Designing a minibinder against a Bdellovibrio endonuclease

The site on this Bdellovibrio endonuclease poses a problem of mixed chemistry. One helix presents valine, methionine and leucine beside lysines and an arginine, with acidic residues on a nearby loop. A binder must shield the hydrophobic side chains from water while leaving the charges solvated or paired.

Target sequence: MIKYYQLKCCHLLGQRVKTPFAEVDLLFKTPRQTLLMVEVKTTNLSDFQPFRITKKQKARLVRAMLFLAARWDVLVEIHWAFVTKDGEITVFEDISD

The starting design, a helical minibinder of 63 residues: MEELKRKMALTLANFAGELVKDGMGDELTKEDYKLVLKYIRPFEKEPYFREVIKIAEEQIAKQ

Predicted complex (target, then binder):
């Protein structure tokens, strides 16, 4: 997963980055000078399954985004990365119910 | 840059709006809603963002 984003010229800032509201799986600085939060999910399924965020997780992620944006005075992006059992990567930039 | 601002605003509006509609608006504080408004209010001419702005303002007024 890290190499996937490094090939896109993102710079890794950390893994399992703690904020007061949530732990961010991967945090990058993008070439657009934004912060990128990446939530990584591993699945045993070869088929795509719709990912659903719990209501509590939505709240924590919103608060983490707001915290990072205020702390670093930057825009924050979020991606949802799914890794299948055969190593295939699928990335979603927008997830809604 | 405007596209990136709108994308962040959309993410915040989607999550905050869905929390309130699901009866979980108290998971965010008054200060959280004020920050969400900072990001989404520039897009208030769009009907979707106007709806979420109203929702967020109502949550602030309740607290």
């Amino acid at each position: 997963m890290i190499k996937y984003y490094q090939l896109k010229c993102c710079h890794l800032l950390g893994q399992r980055v703690k904020t007061p509201f949530a732990e961010v799986d991967l945090l990058f600085k993008t070439p657009r000078q934004t912060l990128l939060m990446v939530e990584v999910k591993t699945t045993n399924l070869s088929d795509f399954q719709p990912f659903r965020i719990t209501k509590k997780q939505k709240a924590r992620l919103v608060r983490a985004m707001l915290f990072l944006a205020a702390r670093w005075d930057v825009l924050v992006e979020i991606h949802w990365a799914f890794v299948t059992k055969d190593g295939e990567i699928t990335v979603f930039e927008d997830i809604s119910d | 840059m405007e596209e990136l601002k709108r994308k962040m605003a959309l993410t915040l509006a989607n999550f905050a709006g869905e929390l309130v509609k699901d009866g979980m608006g108290d998971e965010l504080t008054k200060e959280d809603y004020k920050l969400v408004l900072k990001y989404i209010r520039p897009f208030e001419k769009e009907p979707y963002f106007r709806e979420v702005i109203k929702i967020a303002e109502e949550q602030i007024a309740k607290q």

All structures and outcomes below come from a structural model, so they are plausible predictions that no experiment has checked. Each round makes substitutions in the running best, initially the starting design. Residues belong to the binder unless marked as the target's.

1. Q: What do M1V, F15P, L19F and Y39M do together? A: Predicted affinity decreases sharply, and the starting design stays. Originally, F15 lies against target I53, K58, V62 and W80, L19 against target K55 and A59, and Y39 against target L66, while M1 grazes target L75. The model cannot place the variant reliably. Proline probably disrupts the first helix, since it lacks a backbone NH, but no substitution is isolated here.

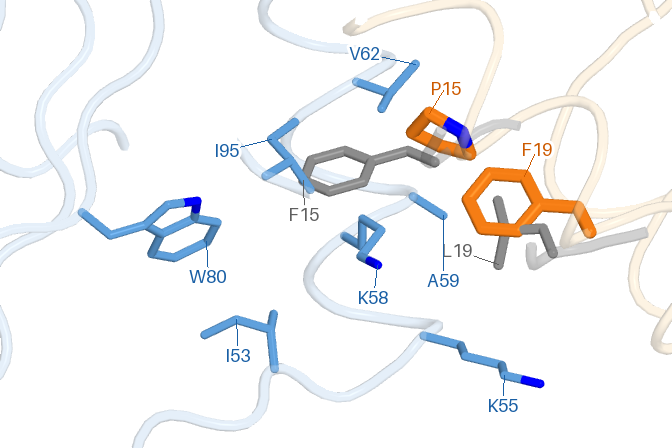
F15P and L19F near target K55, K58, V62 and W80, with old side chains gray, new ones orange and target residues blue. Each close-up shows one of several predicted models, with close polar atoms joined by dashes; some don't hold up in repeat predictions, and the text doesn't count them.

2. Q: How does the pair F15L and E18S fare? A: It scores above the starting design and becomes the running best. L15 keeps target K58 and V62, exchanging target I53 and W80 for I95. S18 replaces a salt bridge to target K58 with a hydrogen bond and packing. M8 and L12 also gain target M65, and L12 reaches target V62. Smaller side chains may let the first helix settle closer, though the credit cannot be divided.

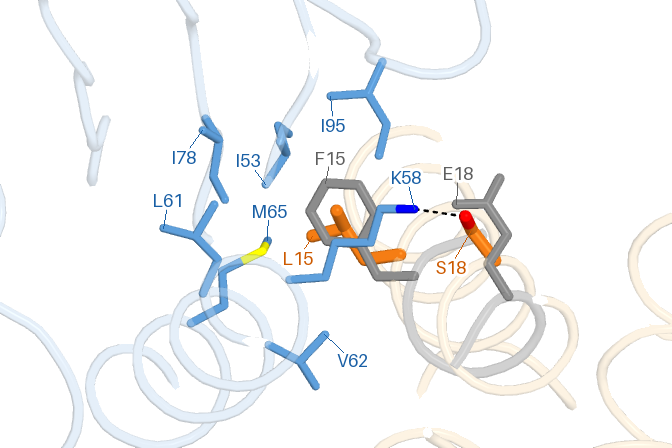
F15L and E18S with target I53, K58, V62, M65 and I95.

3. Q: What follows from Y39H in the second helix? A: It is predicted to be tolerated, but is not kept. Tyrosine rests on target L66, whereas the smaller, more polar histidine only brushes target L66 and A69. L15 also loses target I95. Neither contact appears essential.

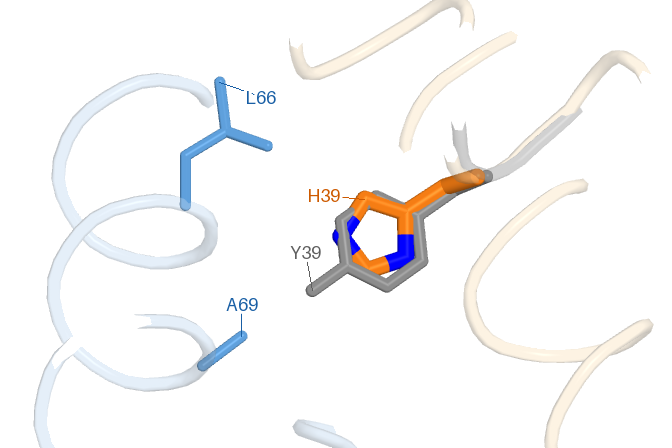
Y39H beside target L66 and A69.

4. Q: How does the model respond to E27A, in the loop after the first helix? A: Predicted affinity holds steady, and E27 stays. In this design the glutamate only skims target K56, A59 and R63. Alanine still skims the last two, and D22 gains a backbone hydrogen bond with target K55. There seems to be little to lose by shortening this side chain.

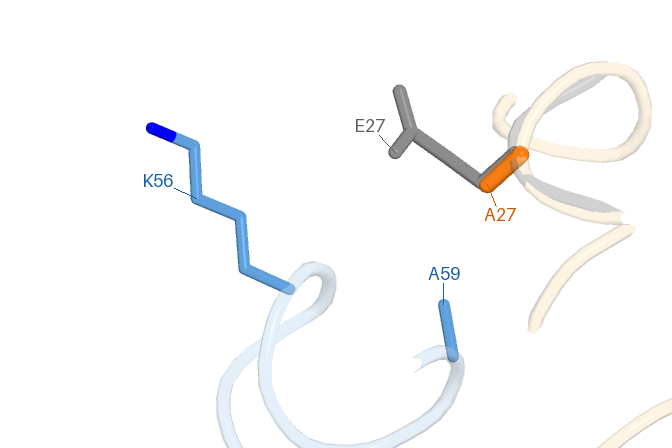
E27A beside target K56 and A59.

5. Q: What is the effect of A16W in the first helix? A: The variant is far less likely to bind, by the model, and is dropped. Alanine lightly touches target V62, but tryptophan finds no stable partner on the target. L12 loses target V62 and L28 loses target A59, while L19 gains target K58 and V36 gains target L66. The large ring probably forces its neighbours to rearrange.

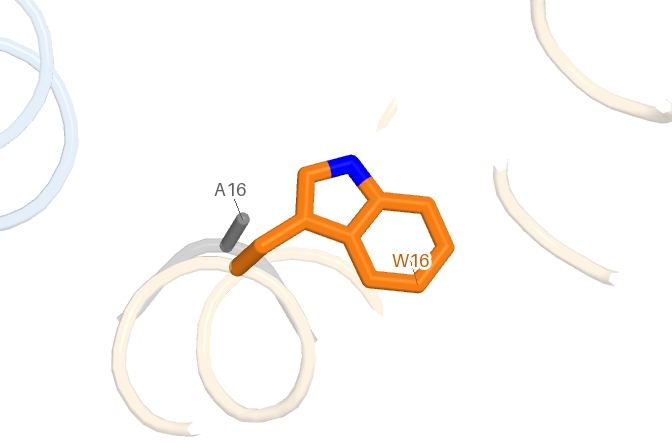
A16W, with no target residue near enough to draw.

6. Q: What happens with L12Y, L15P, E27A and L35K? A: The set is predicted to be very damaging and is discarded. The binder shifts, separating L4, K5 and K7 from target R32, L75 and E77, respectively. Y12 exchanges target V62 and M65 for A69, P15 exchanges target K58 for M65, and K35 leaves target L66. A27 makes a backbone hydrogen bond with target R63. Since E27A alone is tolerated, suspicion falls on the helical proline and the two polar replacements for leucine.

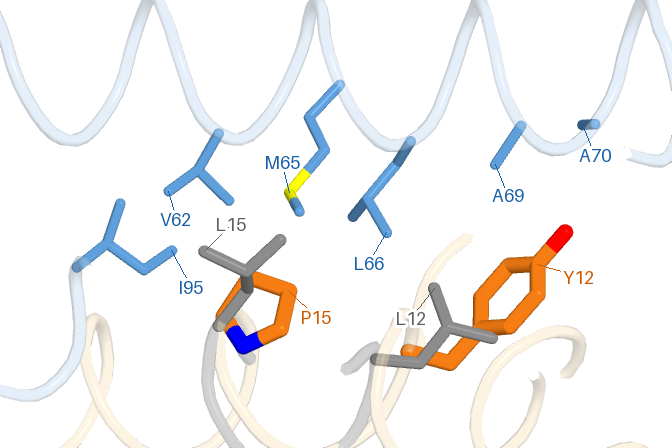
L15P and L12Y near target V62, M65, L66 and A69, with the old binder laid onto the new pose.

7. Q: Where do L15M and L19F leave the design? A: It scores below the running best, so neither is kept. M15 retains target K58 and V62 but loses target I95. F19 adds target K58 to leucine's contacts with target K55 and A59. S18 moves its hydrogen bond from target K58 to target K55, which also pairs with D22, and L12 loses target V62. The ring may be displacing serine from its partner.

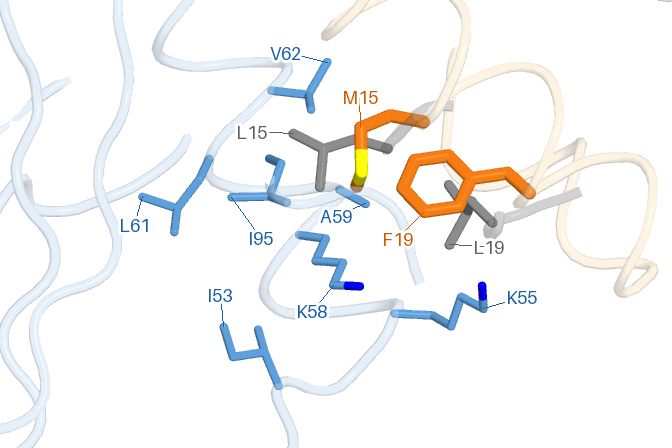
L15M and L19F with target K55, K58, A59, V62 and I95.

8. Q: What does L19F do alone? A: Predicted affinity decreases greatly, and L19 stays. Again F19 reaches target K58, S18 loses that lysine, and L12 loses target V62, despite a new salt bridge from D22 to target K55. Phenylalanine is therefore enough to cause the rearrangement, probably through its rigid bulk. L15M appears to soften the damage in round 7, although the contacts do not show how.

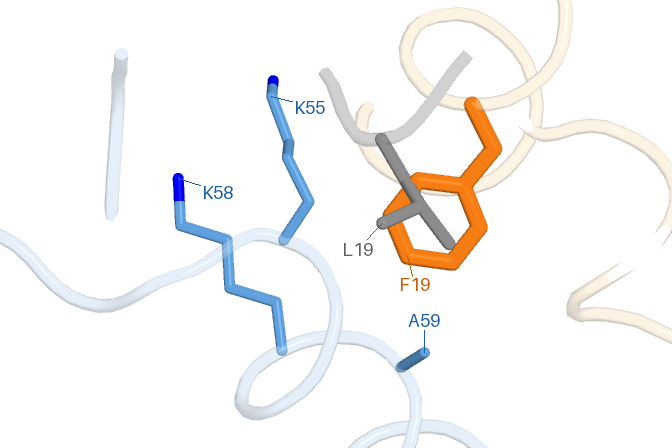
L19F beside target K55, K58 and A59.

9. Q: What comes of A56T in the third helix? A: Predicted affinity increases, giving a new running best. Neither alanine nor threonine has a lasting contact with the target. Elsewhere, L19 gains target K58, L15 loses target I95, and D22 loses a salt bridge to target K58 while approaching the like charge of target D97. These mixed changes do not explain the gain, which may be indirect.

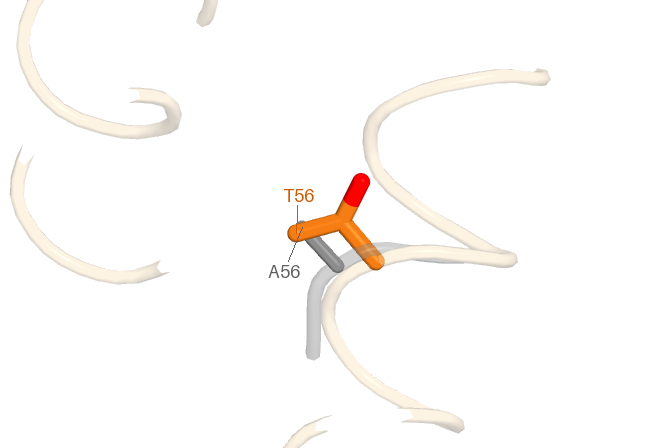
A56T, with no target residue within drawing range.

10. Q: How does L35M in the second helix compare? A: It scores about level with the running best, which keeps L35. Both side chains lie against target L66, suggesting that flexible, nonpolar methionine can cover this spot much as leucine does.

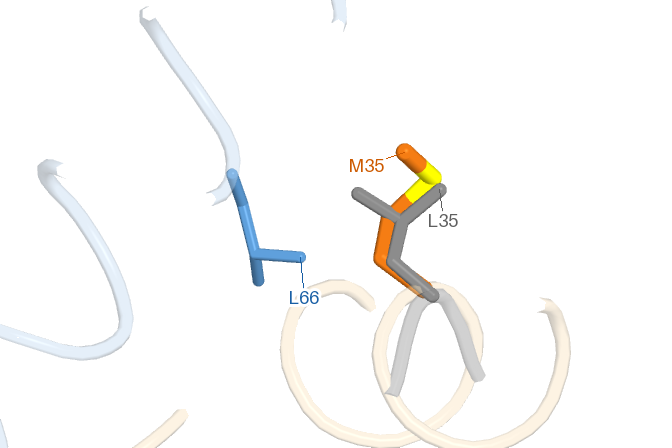
L35M beside target L66.

11. Q: What is the result of D26P? A: It is predicted to be tolerated, and is not adopted. Neither residue holds a contact with the target. Position 26 is in a loop, which probably accommodates proline's restricted backbone more easily than helical position 15 does.

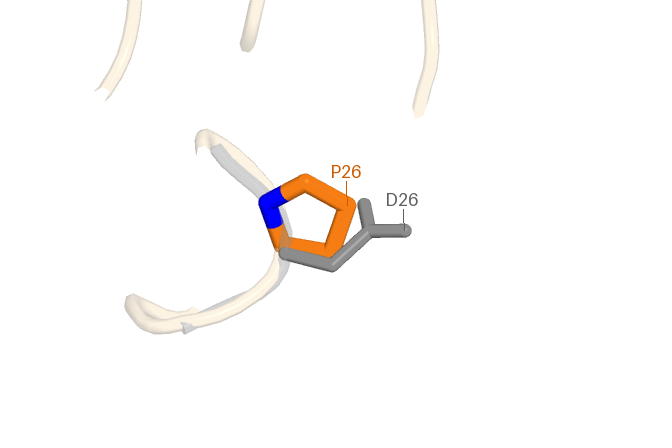
D26P, with no target residue close enough to show.

12. Q: What does V36I do in the second helix? A: It makes the design less likely to bind, by the model, so V36 remains. Valine only grazes target V62 and L66, whereas isoleucine packs against both. The contacts alone do not explain the decline, but the extra carbon may crowd the interface or the binder's own core.

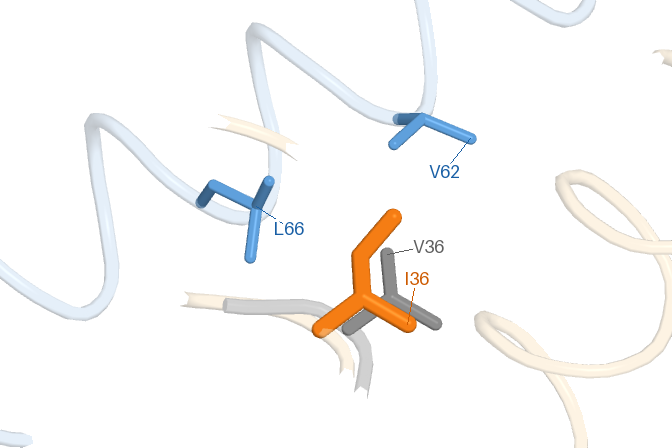
V36I beside target V62 and L66.

13. Q: How do M1S, K5R, A16S and R41K fare together? A: They are predicted to be advantageous, and all four enter the running best. S1 keeps a light touch on target L75 and adds one on target R32. R5 rests on target L75 as lysine did, S16 brushes target V62 as alanine did, and position 41 stays off the interface. Such small contact changes do not reveal which substitution helps.

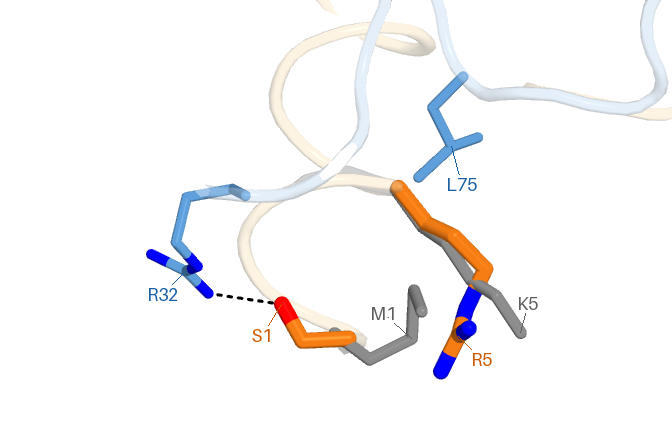
K5R and M1S near target R32 and L75.

14. Q: What follows from S1M, S16V, G17E and T29E? A: The variant scores far below the running best and is set aside. E29 turns a glancing contact with target R63 into a salt bridge, and L15 regains target I95. However, L19 loses target K55 and K58, and L4 loses target T34. M1 grazes only target L75, and neither V16 nor E17 engages the target. Added bulk at positions 16 and 17 may unseat the first helix, though neither substitution is tested alone.

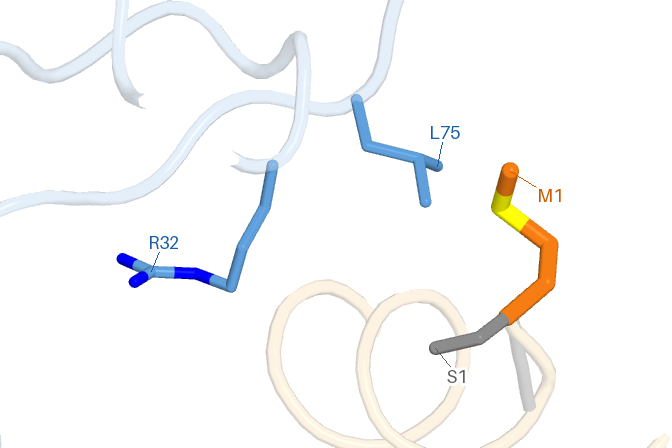
S1M near target R32 and L75.

15. Q: What does L35M do in the current running best? A: Predicted affinity is again essentially unchanged, and leucine stays. Methionine preserves the contact with target L66, as in round 10, supporting the idea that either hydrophobic side chain can serve.

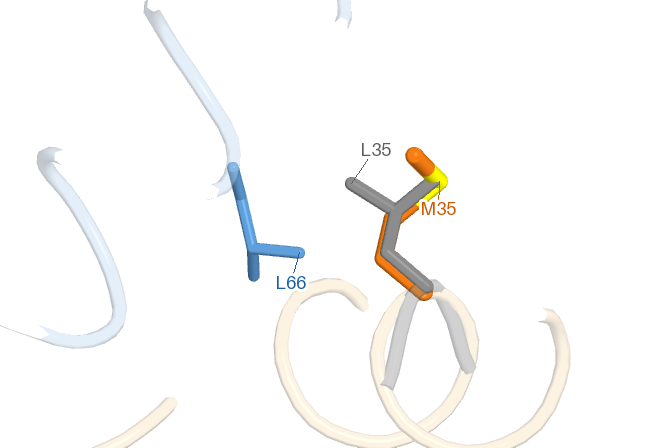
L35M next to target L66.

16. Q: What is the effect of S18D with L19I? A: The pair is about as likely to bind as the running best, by the model, and is not carried forward. D18 trades serine's hydrogen bond to target K58 for salt bridges with target K55 and K58. I19 keeps target K58 and A59 but loses target K55, against which D18 now lies. Better charge pairing may offset lost packing, or both substitutions may be nearly neutral.

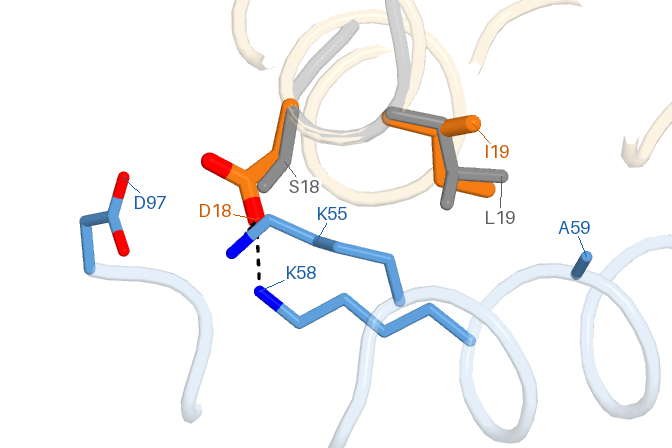
L19I and S18D with target K55, K58, A59 and D97.

17. Q: How does the model respond to K7L, L10F, L12Y and E27H? A: Predicted affinity decreases steeply, and the running best stands. Salt bridges from K7 to target E93 and from E27 to target K56 disappear, with H27 resting on target A59 instead. F10 loses leucine's faint contact with target D94. Y12 keeps target M65, leaves target L66 and hydrogen bonds to the backbone of target V76. The binder shifts, pulling R5, T11 and L15 off target L75, M65 and K58, respectively. L12Y also accompanies the shift in round 6, making it a plausible but unproven cause.

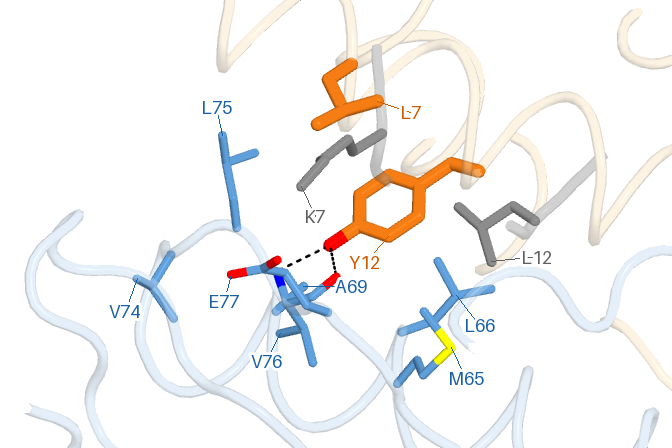
L12Y and K7L near target M65, L66, V76 and E77.

18. Q: What happens with T11R and E27S? A: The pair is predicted to be tolerated, and neither is retained. R11 keeps target I78 and gives up target M65, while forming a hydrogen bond to the backbone of target E93 and a salt bridge with target D94. S27 loses the salt bridge to target K56, and L4 loses target T34. Gains and losses may cancel, and exposed charge pairs often add little because water competes for them.

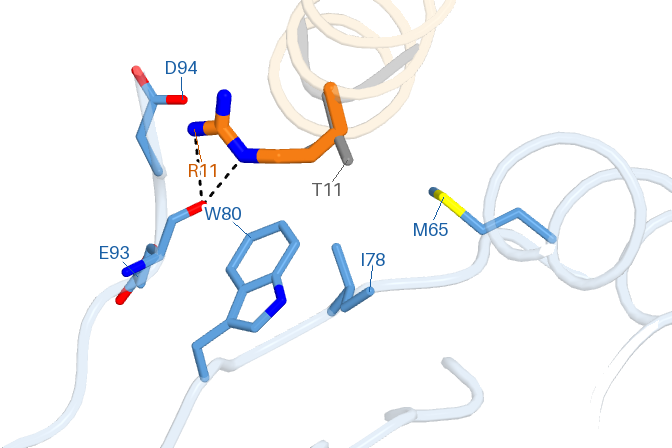
T11R with target M65, I78, E93 and D94.

19. Q: What does the charge reversal K54E do in the third helix? A: It scores on a par with the running best, so K54 stays. Neither side chain maintains contact with the target, which probably explains the indifference to charge.

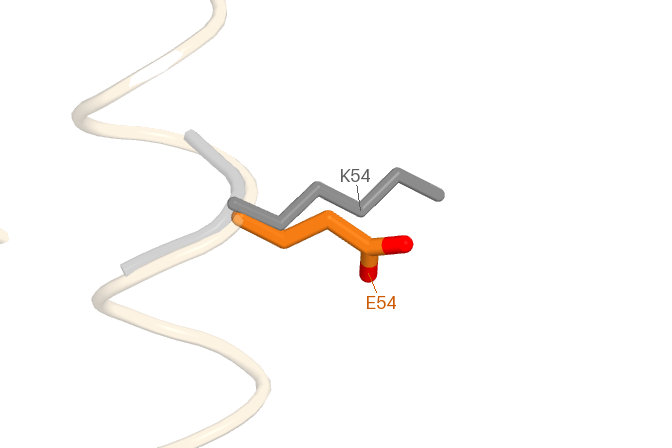
K54E, with no target residue near enough to appear.

The best design overall comes from round 13 and scores far above the start. It carries M1S, K5R, F15L, A16S, E18S, R41K and A56T.

Final sequence: SEELRRKMALTLANLSGSLVKDGMGDELTKEDYKLVLKYIKPFEKEPYFREVIKITEEQIAKQ

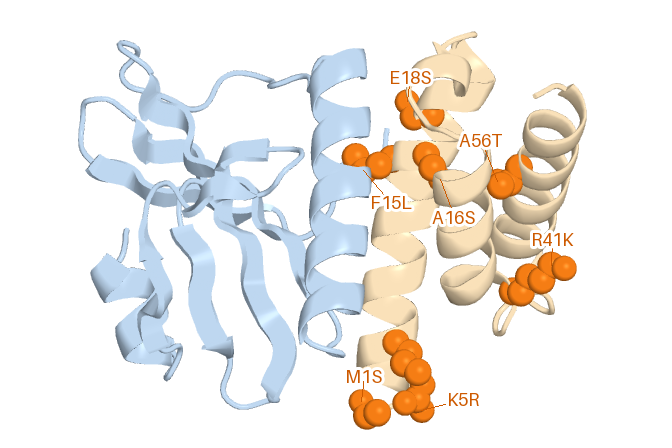
The final complex, with the target pale blue, the binder pale orange and side chains that differ from the start as orange spheres.

For this target, the predictions favor a largely aliphatic face on the binder's first helix. M8, T11, L12, L15 and L19 cover the target helix from K55 to L66 and reach target L75, V76 and I78, while L4 and R5 extend the interface over target R32, T34 and L75. L28 covers target A59, V62 and R63, and leucine or methionine at position 35 joins Y39 on target L66.

Around this patch they favor polar partners: K7 for target E93, D32 for target R63, and serine at position 18 for target K58, or aspartate when paired with I19. Position 16 is best kept small, whereas positions 26, 27, 39 and 54 each tolerate the single substitution tried.

They disfavor extra bulk in the form of W16, F19 or I36 and, on evidence from combined substitutions only, tyrosine at position 12 and proline at position 15. In these predictions, an added contact is no guarantee of a gain, especially when it disturbs the packing of the first helix.